# Mutating a nanobody against a DUF6894 domain-containing protein

Target, a DUF6894 domain-containing protein: MSRYFFDLRDESGSLQEDPEGQEFPDLASAEENAMASAKEILAEELLHGKPLRTGLAFEIFDENRNLVLRFPFALAAEKAGAPP

Starting nanobody (both chains are numbered sequentially): QVQLVESGGGSAQPGGSLRLSCAVSGSSFIFLLVGWFRQAPGKQRELVARIFPTDGDTNYADSVKGRFTISRDNGWNTVYLQSNSLKPEDSAVYYCNVDAYDLRGGRDYDYWGQGTQVTVSS

Predicted starting complex, target first:
């Protein structure tokens, strides 16, 4: 189990930091959580009348504040808002 | 959990200004919508201003456009409502509101502050 921190970076460069983080067995599990969370966030923004924001990204850090993964929301957007 | 505490309310003269503040505290949440609502006695709560933290886009009620400005600090620790050219019709309890996504539970939550009174003399 390792602790990962999911900071949200918007298109303007503003950051919402994740001060607590979450424990996952490995980085692949943290990435699956990033995909699920990105889909939920994009869906919620659509419910508020906003178009899909593909310029958002999670910046995922370890306990030493090393950036271990950047997860662009564009990866989630094709499945959240696109017809089959 | 997210906690919201409003401040900066009080009395003003017509044409005056007040700056409302909303202190936001919490952990492991992504803020999706931040706004100010107001409620006068005997009326429904109404949207005053809101901001989408993910792109900075803002919306204002027609009754306050050009007079009120929503803003925030860089860390989203405080959200502001700069209320200029105040009118007696602006008298109400003002509420801070946040729609936040819980990274840990995968759920959206709707949080409200306790309110701060704004009174504009006639």
């Amino acid at each position: 189990m390792s602790r990962y921190f999911f900071d949200l970076r918007d298109e303007s460069g503003s950051l919402q930091e994740d001060p607590e983080g979450q424990e996952f067995p490995d980085l692949a599990s943290a990435e699956e959580n990033a995909m699920a969370s990105a889909k939920e966030i994009l869906a919620e923004e659509l419910l508020h009348g906003k178009p899909l924001r593909t310029g958002l990204a999670f910046e995922i850090f370890d306990e030493n504040r090393n950036l271990v993964l950047r997860f662009p929301f564009a990866l989630a957007a094709e499945k959240a808002g696109a017809p089959p | 959990q997210v906690q919201l505490v409003e401040s900066g309310g009080g009395s003003a003269q017509p044409g005056g200004s007040l700056r409302l503040s909303c202190a936001v505290s919490g952990s492991s949440f992504i803020f999706l919508l931040v706004g100010w609502f107001r409620q006068a006695p005997g009326k429904q709560r109404e949207l005053v201003a809101r901001i989408f933290p993910t792109d900075g886009d803002t919306n204002y009620a027609d009754s306050v456009k050009g007079r009120f400005t929503i803003s925030r600090d860089n860390g989203w620790n405080t959200v502001y409502l700069q209320s200029n050219s105040l009118k007696p019709e602006d008298s109400a309890v003002y509420y801070c509101n946040v729609d936040a996504y819980d990274l840990r539970g995968g759920r959206d939550y709707d949080y409200w502050g306790q309110g701060t009174q704004v009174t504009v003399s006639s």

All structures and binding outcomes described here were predicted by computer rather than measured.

## Step 1: L103A

The binder bearing L103A was predicted to engage the target far less tightly than the baseline, the starting design. Leu103, in CDR3, had rested against the target's Phe6, Asp18 and Phe58, while its backbone hydrogen-bonded to Gln22. The variant could not be docked reliably. Alanine's methyl group was probably too short to reach the aromatic rings.

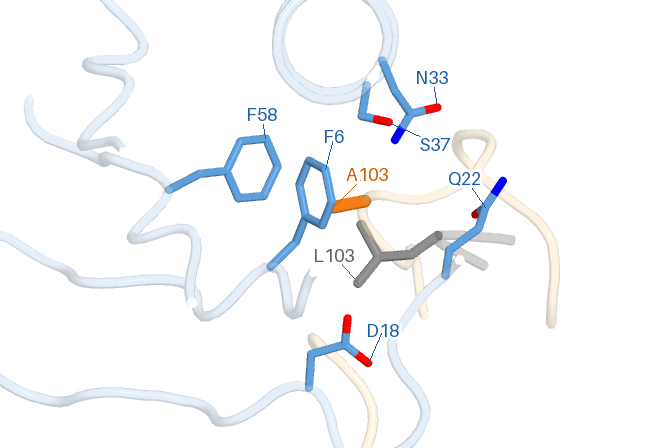
L103A near target Phe6, Asp18, Gln22 and Phe58, with the old side chain gray, the new one orange and target residues blue. Here and below, any dashes link polar atoms that lie close in one sampled model; some don't hold up in repeat predictions, and the text doesn't count them.

## Step 2: I30T

Put simply, I30T made the modelled binder stick much less tightly. Ile30, in CDR1, had touched the target's Leu8, Gln16 and Ile41; with threonine, no dependable arrangement emerged. Threonine keeps isoleucine's branching but is smaller and carries a hydroxyl, likely a poor match for this largely nonpolar patch.

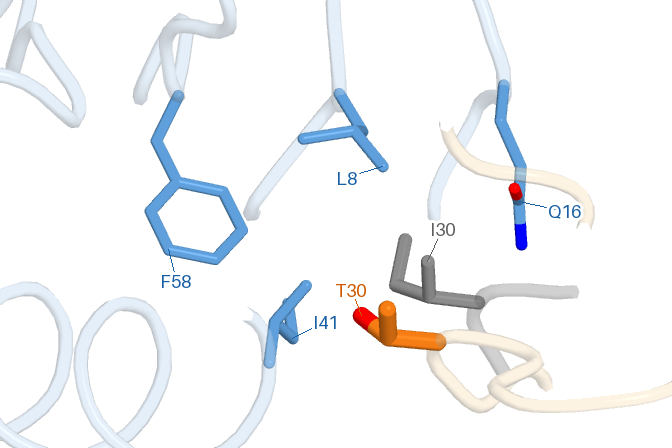
I30T beside target Leu8, Gln16, Ile41 and Phe58.

## Step 3: T54N

Variant T54N gave a predicted loss of affinity. Thr54, in CDR2, had hydrogen-bonded to the target's Glu45 and lain against both that residue and Leu56. The variant's placement was uncertain. Asparagine can also donate hydrogen bonds, but may have lacked the compact pairing of hydroxyl and methyl that suited these neighbors.

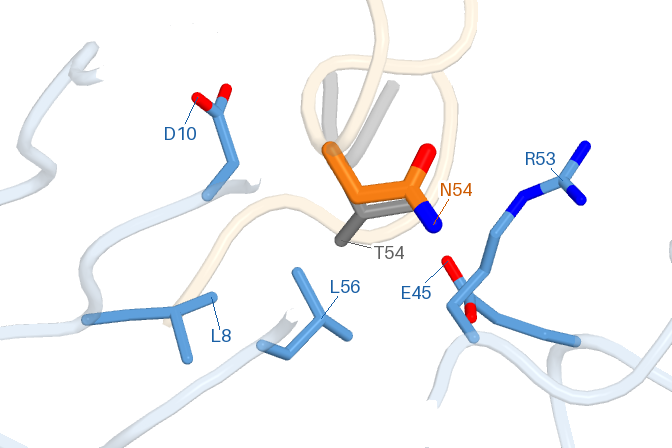
T54N, overlaid on the baseline pose, near target Glu45 and Leu56.

## Step 4: L33V

With L33V, the binder was expected to hold the target less tightly than the baseline did. Leu33, in CDR1, had leaned on His48 of the target helix. No trustworthy complex was obtained, but valine, though also hydrophobic, may have been too short to cover the histidine ring.

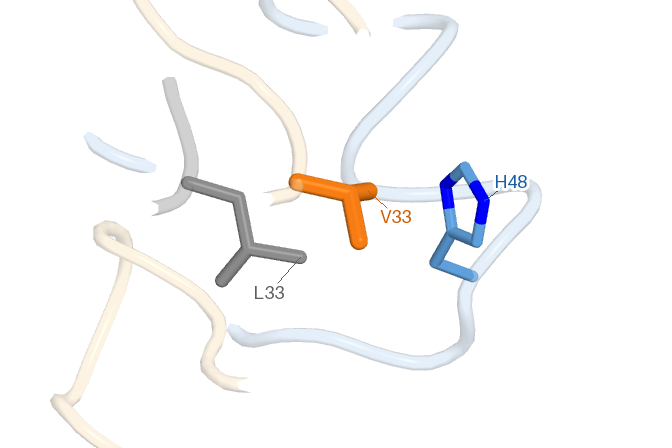
L33V next to target His48.

## Step 5: L103S

In short, L103S greatly weakened predicted binding. The variant had no well-defined position on the target. Serine is small and polar, so, like alanine, it presumably could not replace leucine's hydrophobic contact with target Phe6 and Phe58.

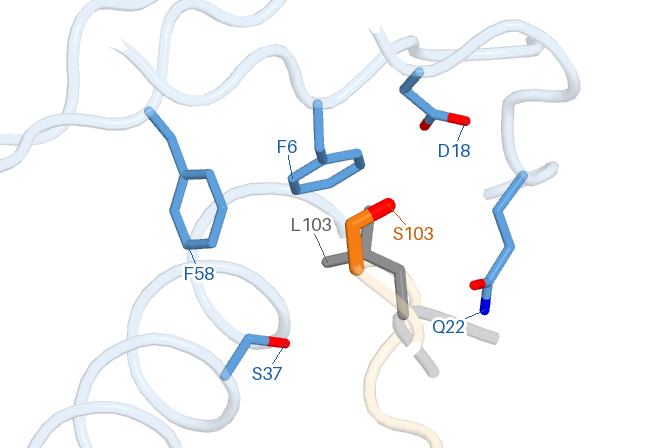
L103S near target Phe6, Asp18, Gln22 and Phe58.

## Step 6: L103I

For L103I, the result was a drop in computed affinity, milder than with alanine or serine. Its docking was again unreliable. Isoleucine matches leucine in size and hydrophobicity but branches closer to the backbone, suggesting that the site beside target Phe6 and Phe58 was sensitive to shape as well as bulk.

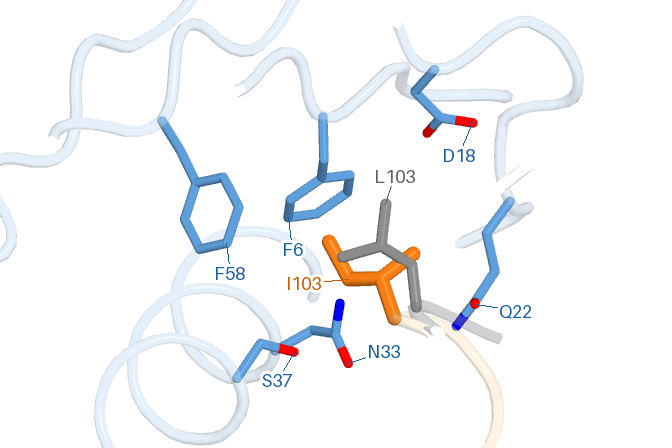
L103I near target Phe6, Asp18, Gln22 and Phe58.

## Step 7: L32S

The L32S binder was predicted to engage the target much more weakly than the baseline. Leu32, in CDR1, had sat against Ile41 and Glu44 on the target helix. The variant found no convincing fit, plausibly because serine offered too little nonpolar surface to cover Ile41.

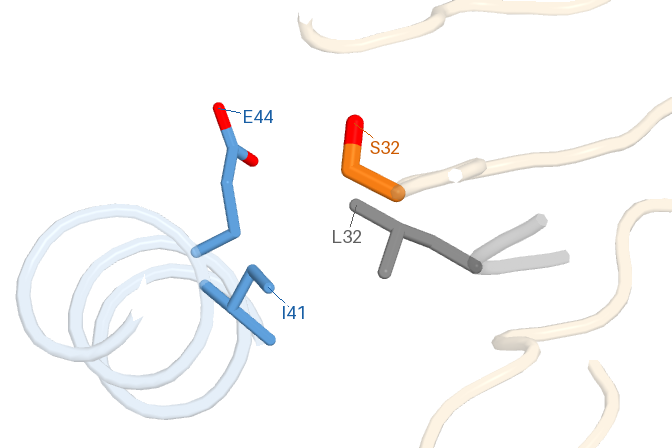
L32S beside target Ile41 and Glu44.

## Step 8: F52L

Simply stated, F52L made the binder far less sticky toward the target in the prediction. Phe52, in CDR2, had lain against the target's His48 and Lys50. A flat aromatic ring can pack well with both a histidine ring and a lysine chain. Leucine probably could not do the same, although its contacts remained unresolved.

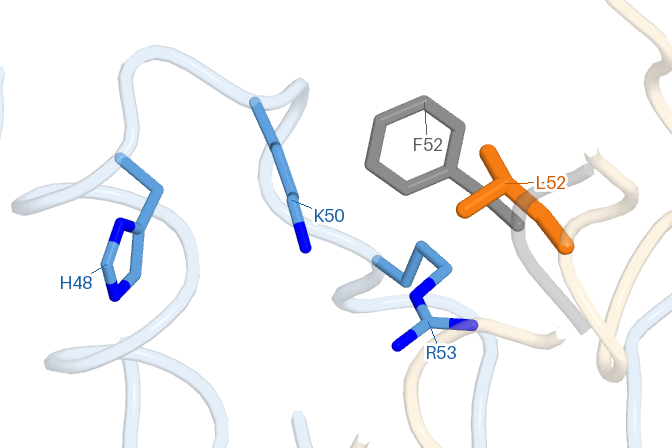
F52L near target His48 and Lys50.

## Step 9: L33T/F52W

Variant L33T/F52W brought a large predicted affinity loss. Both original residues had touched target His48, and Phe52 had also met Lys50. Threonine may have left a gap, or tryptophan may have crowded the site. With simultaneous mutations and no reliable structure, the cause could not be assigned.

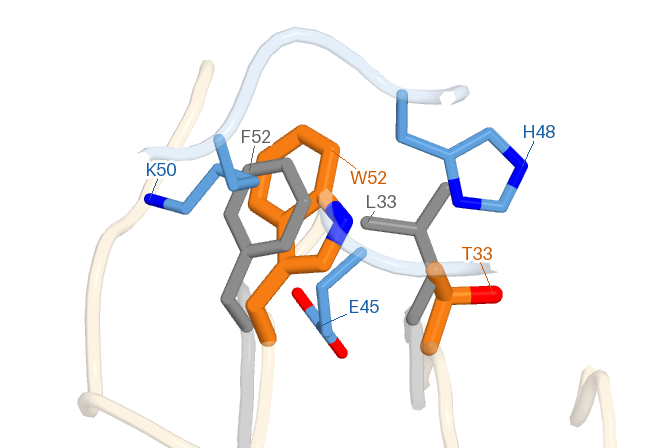
L33T/F52W around target Glu45, His48 and Lys50.

## Step 10: L32R

Carrying L32R, the binder gripped the target far less tightly than the baseline, according to the model. Arginine might in principle pair with target Glu44, but no credible complex appeared. Together with the serine result, this suggested that leucine's hydrophobic contact with target Ile41 mattered more than a possible salt bridge.

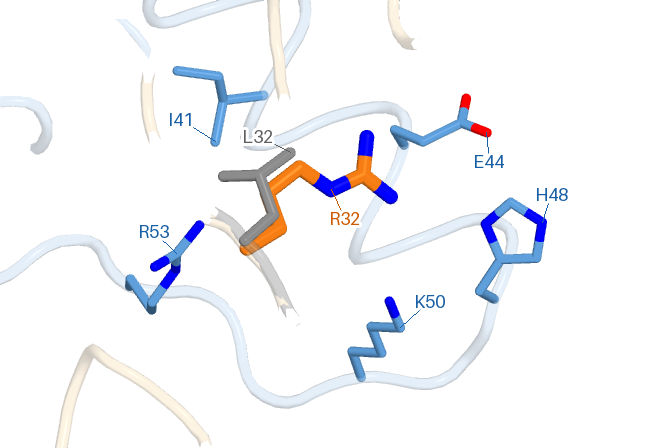
L32R near target Ile41, Glu44 and His48.

## Step 11: D108S

Put simply, D108S made the binder stick more tightly in the prediction, and this variant became the baseline. Asp108, in CDR3, had pressed against target Glu44, placing negative charges close together. Neutral serine kept the contact and presumably relieved the repulsion. The gain came even though the binder's Ile30 and Leu32 lost contact with target Ile41.

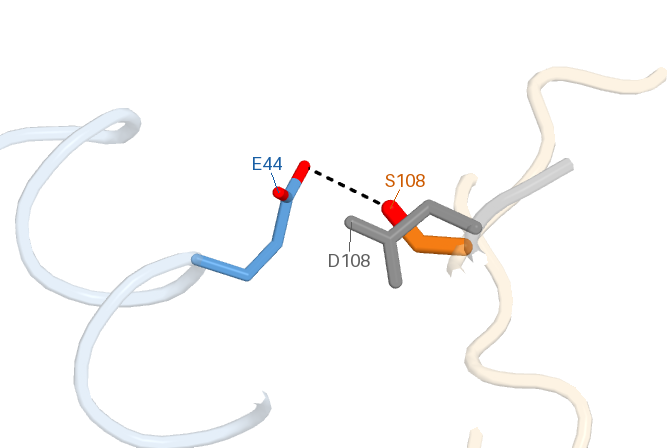
D108S next to target Glu44.

## Step 12: I30Y/S108H

Variant I30Y/S108H showed a steep fall in predicted affinity. Like the isoleucine it replaced, Tyr30 touched target Leu8 and Phe58; it also reached Ile41 and hydrogen-bonded to the backbone of Phe6. His108 still met target Glu44, and the binder's Leu32 regained Ile41.

However, the binder's Leu103 lost its contact with target Phe58 and its backbone hydrogen bond to Gln22. The bulky tyrosine may have displaced it, but the effects of the two mutations could not be separated.

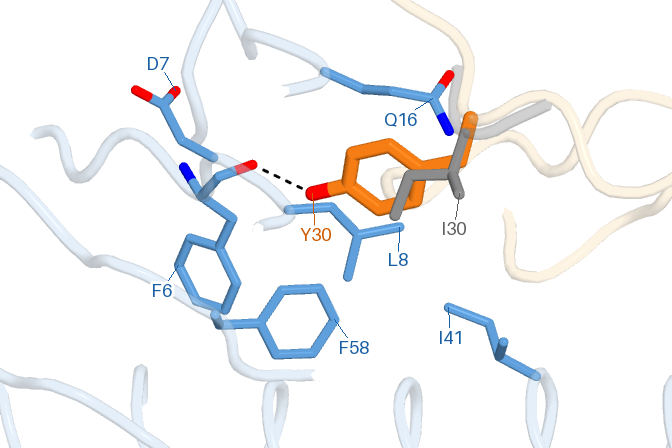
I30Y among target Phe6, Leu8, Ile41 and Phe58.

## Step 13: Y101D

The binder bearing Y101D was expected to engage the target far less tightly than the baseline. Tyr101, in CDR3, had lain along the target helix against Ser37, Glu40 and Ile41, hydrogen-bonding to Ser37. The variant could not be placed with confidence. Aspartate removed the broad ring and probably brought an unfavorable negative charge near target Glu40.

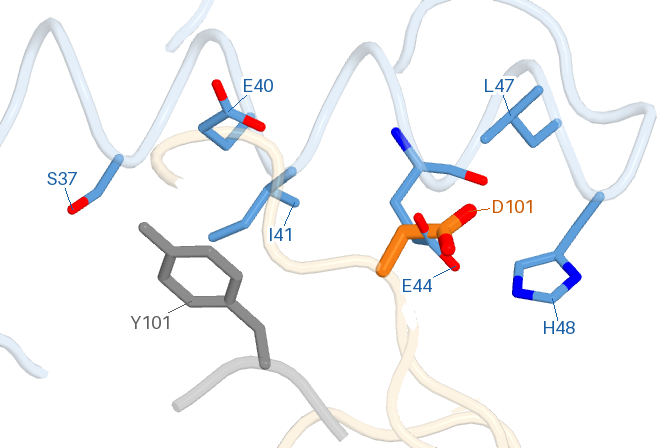
Y101D, overlaid on the baseline pose, near target Ser37, Glu40, Ile41 and Glu44.

## Step 14: P53I/R104S

In brief, P53I/R104S tightened modelled binding, and both mutations joined D108S in the baseline. In CDR2, Ile53 only grazed target Asp10 and Gln16, as proline had. In CDR3, Arg104 had touched target Glu20 and Gln22 and formed a salt bridge with Glu20, whereas serine merely brushed Gln22.

Elsewhere, the binder's Leu32 recovered contact with target Ile41, its Arg50 hydrogen-bonded to the backbone of His48, and its Asp55 met Glu11. Its Ser28 lost a hydrogen bond to target Asp18. The loops may have settled more favorably, but neither mutation could be credited alone.

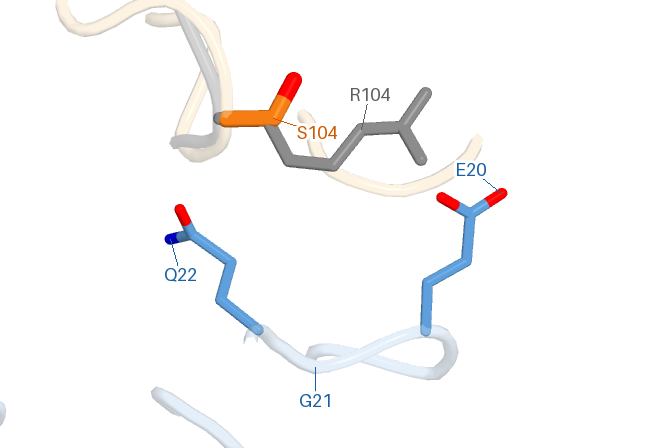
R104S near target Glu20, Gly21 and Gln22.

## Step 15: F31R

Variant F31R produced a large loss of computed affinity. Arg31, in CDR1, kept phenylalanine's backbone hydrogen bond to target Gln16 and added packing against that residue. Yet hydrogen bonds disappeared between binder Arg50 and target His48, and between the backbones of binder Thr54 and target Glu11. Binder Asp55 also moved away from the like charge of Glu11. Phenylalanine may have helped position neighboring CDR2.

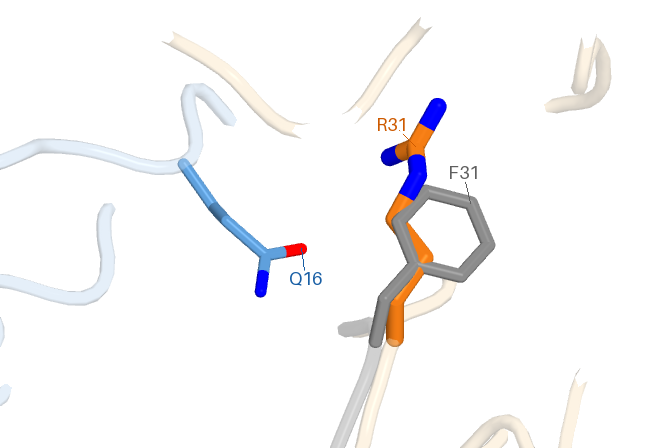
F31R next to target Gln16.

## Step 16: D57T/S108Q

With D57T/S108Q, the binder was predicted to hold the target much less tightly than the baseline. Asp57, in CDR2, had formed a salt bridge with target Lys50, which neutral threonine cannot make. Glutamine put a longer side chain where Ser108 had touched target Glu44. Either could have been responsible, and the variant's binding geometry was too uncertain to say.

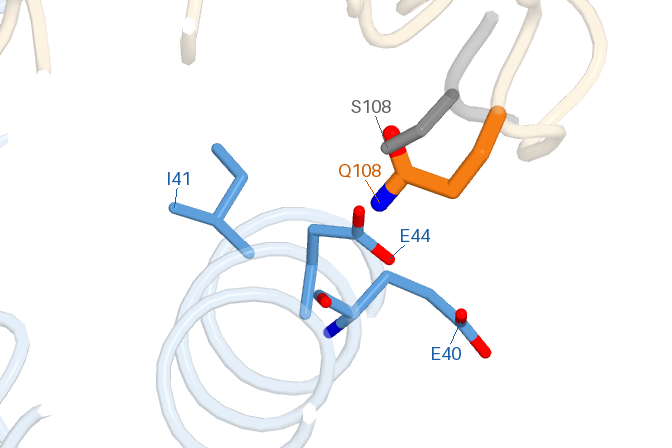
S108Q near target Glu40, Ile41 and Glu44.

## Step 17: L33Q

Put simply, L33Q made the modelled binder stick far less tightly. Glutamine made only glancing contact with target His48, where leucine had packed. The binder's Phe31 gained contact with target Gln16, and its framework Arg72 gained a hydrogen bond to Ser14, but CDR2 underwent the same changes as in step 15. Alongside the valine result, this suggested that position 33 needed both reach and nonpolar character.

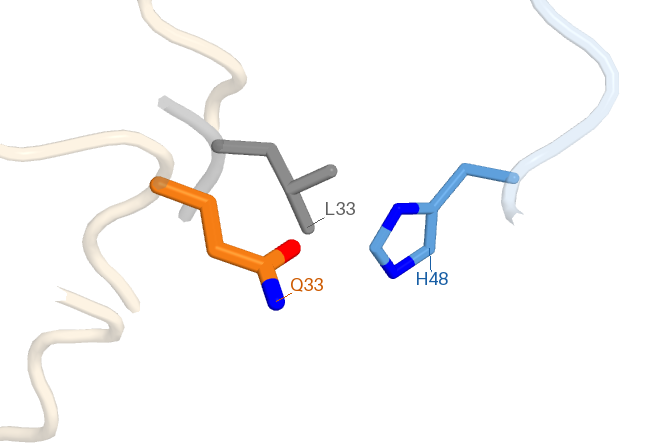
L33Q next to target His48.

## Step 18: F31R/G105A

For F31R/G105A, predicted affinity fell below the baseline, though less severely than with F31R alone. Arg31 again packed against target Gln16 and kept its backbone hydrogen bond, while the same CDR2 interactions vanished. Neither glycine nor alanine at CDR3 position 105 touched the target consistently. Alanine may have softened the loss, but the contacts did not show how.

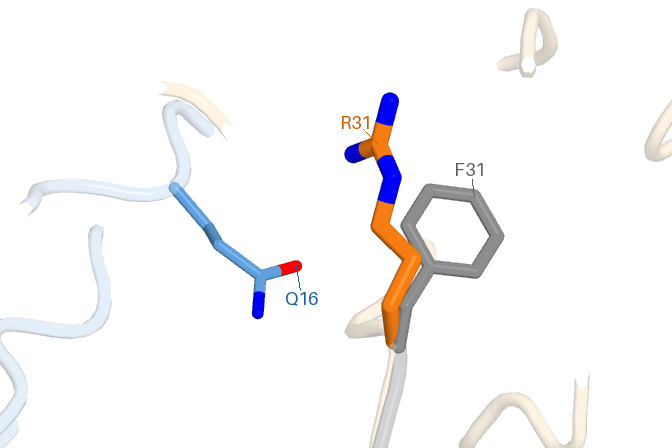
F31R next to target Gln16.

## The final design and the target's preferences

The best design, from step 14, carried P53I/R104S/D108S. It was predicted to bind far better than the starting nanobody, with moderate confidence in the modelled interface.

Final sequence: QVQLVESGGGSAQPGGSLRLSCAVSGSSFIFLLVGWFRQAPGKQRELVARIFITDGDTNYADSVKGRFTISRDNGWNTVYLQSNSLKPEDSAVYYCNVDAYDLSGGRSYDYWGQGTQVTVSS

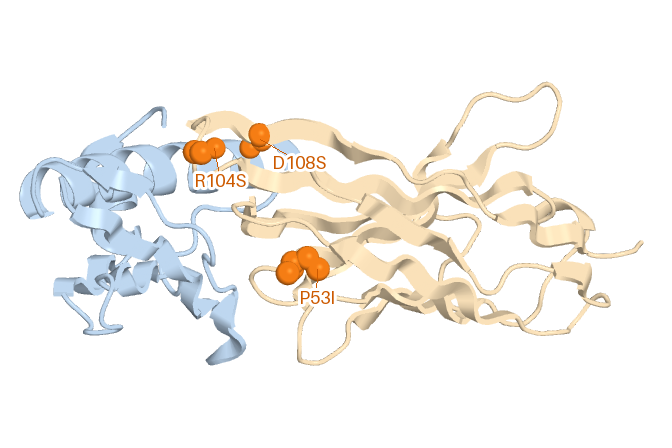
The final complex, with the target pale blue, the binder pale orange and side chains that differ from the start as orange spheres.

The predictions favored closely fitted hydrophobic side chains at the heart of the interface: binder Leu103 against target Phe6, Ile30 against Leu8 and Phe58, and Leu32 against Ile41. They also favored Leu33 and aromatic Phe52 around target His48, Tyr101 along the target helix, and phenylalanine over arginine at binder position 31.

Among polar residues, the preference was for compact Thr54 beside target Glu45 and small, neutral Ser108 beside Glu44. Binder Asp57, paired with target Lys50, was retained but never tested alone. Ile53 and Ser104 were favored as a pair, despite the loss of a salt bridge.

The predictions argued against shrinking the hydrophobic anchors, altering their branching or making them polar, and against aspartate at binder positions 101 and 108, near the target's acidic helix. They also discouraged adding local contacts at the expense of interactions in neighboring loops.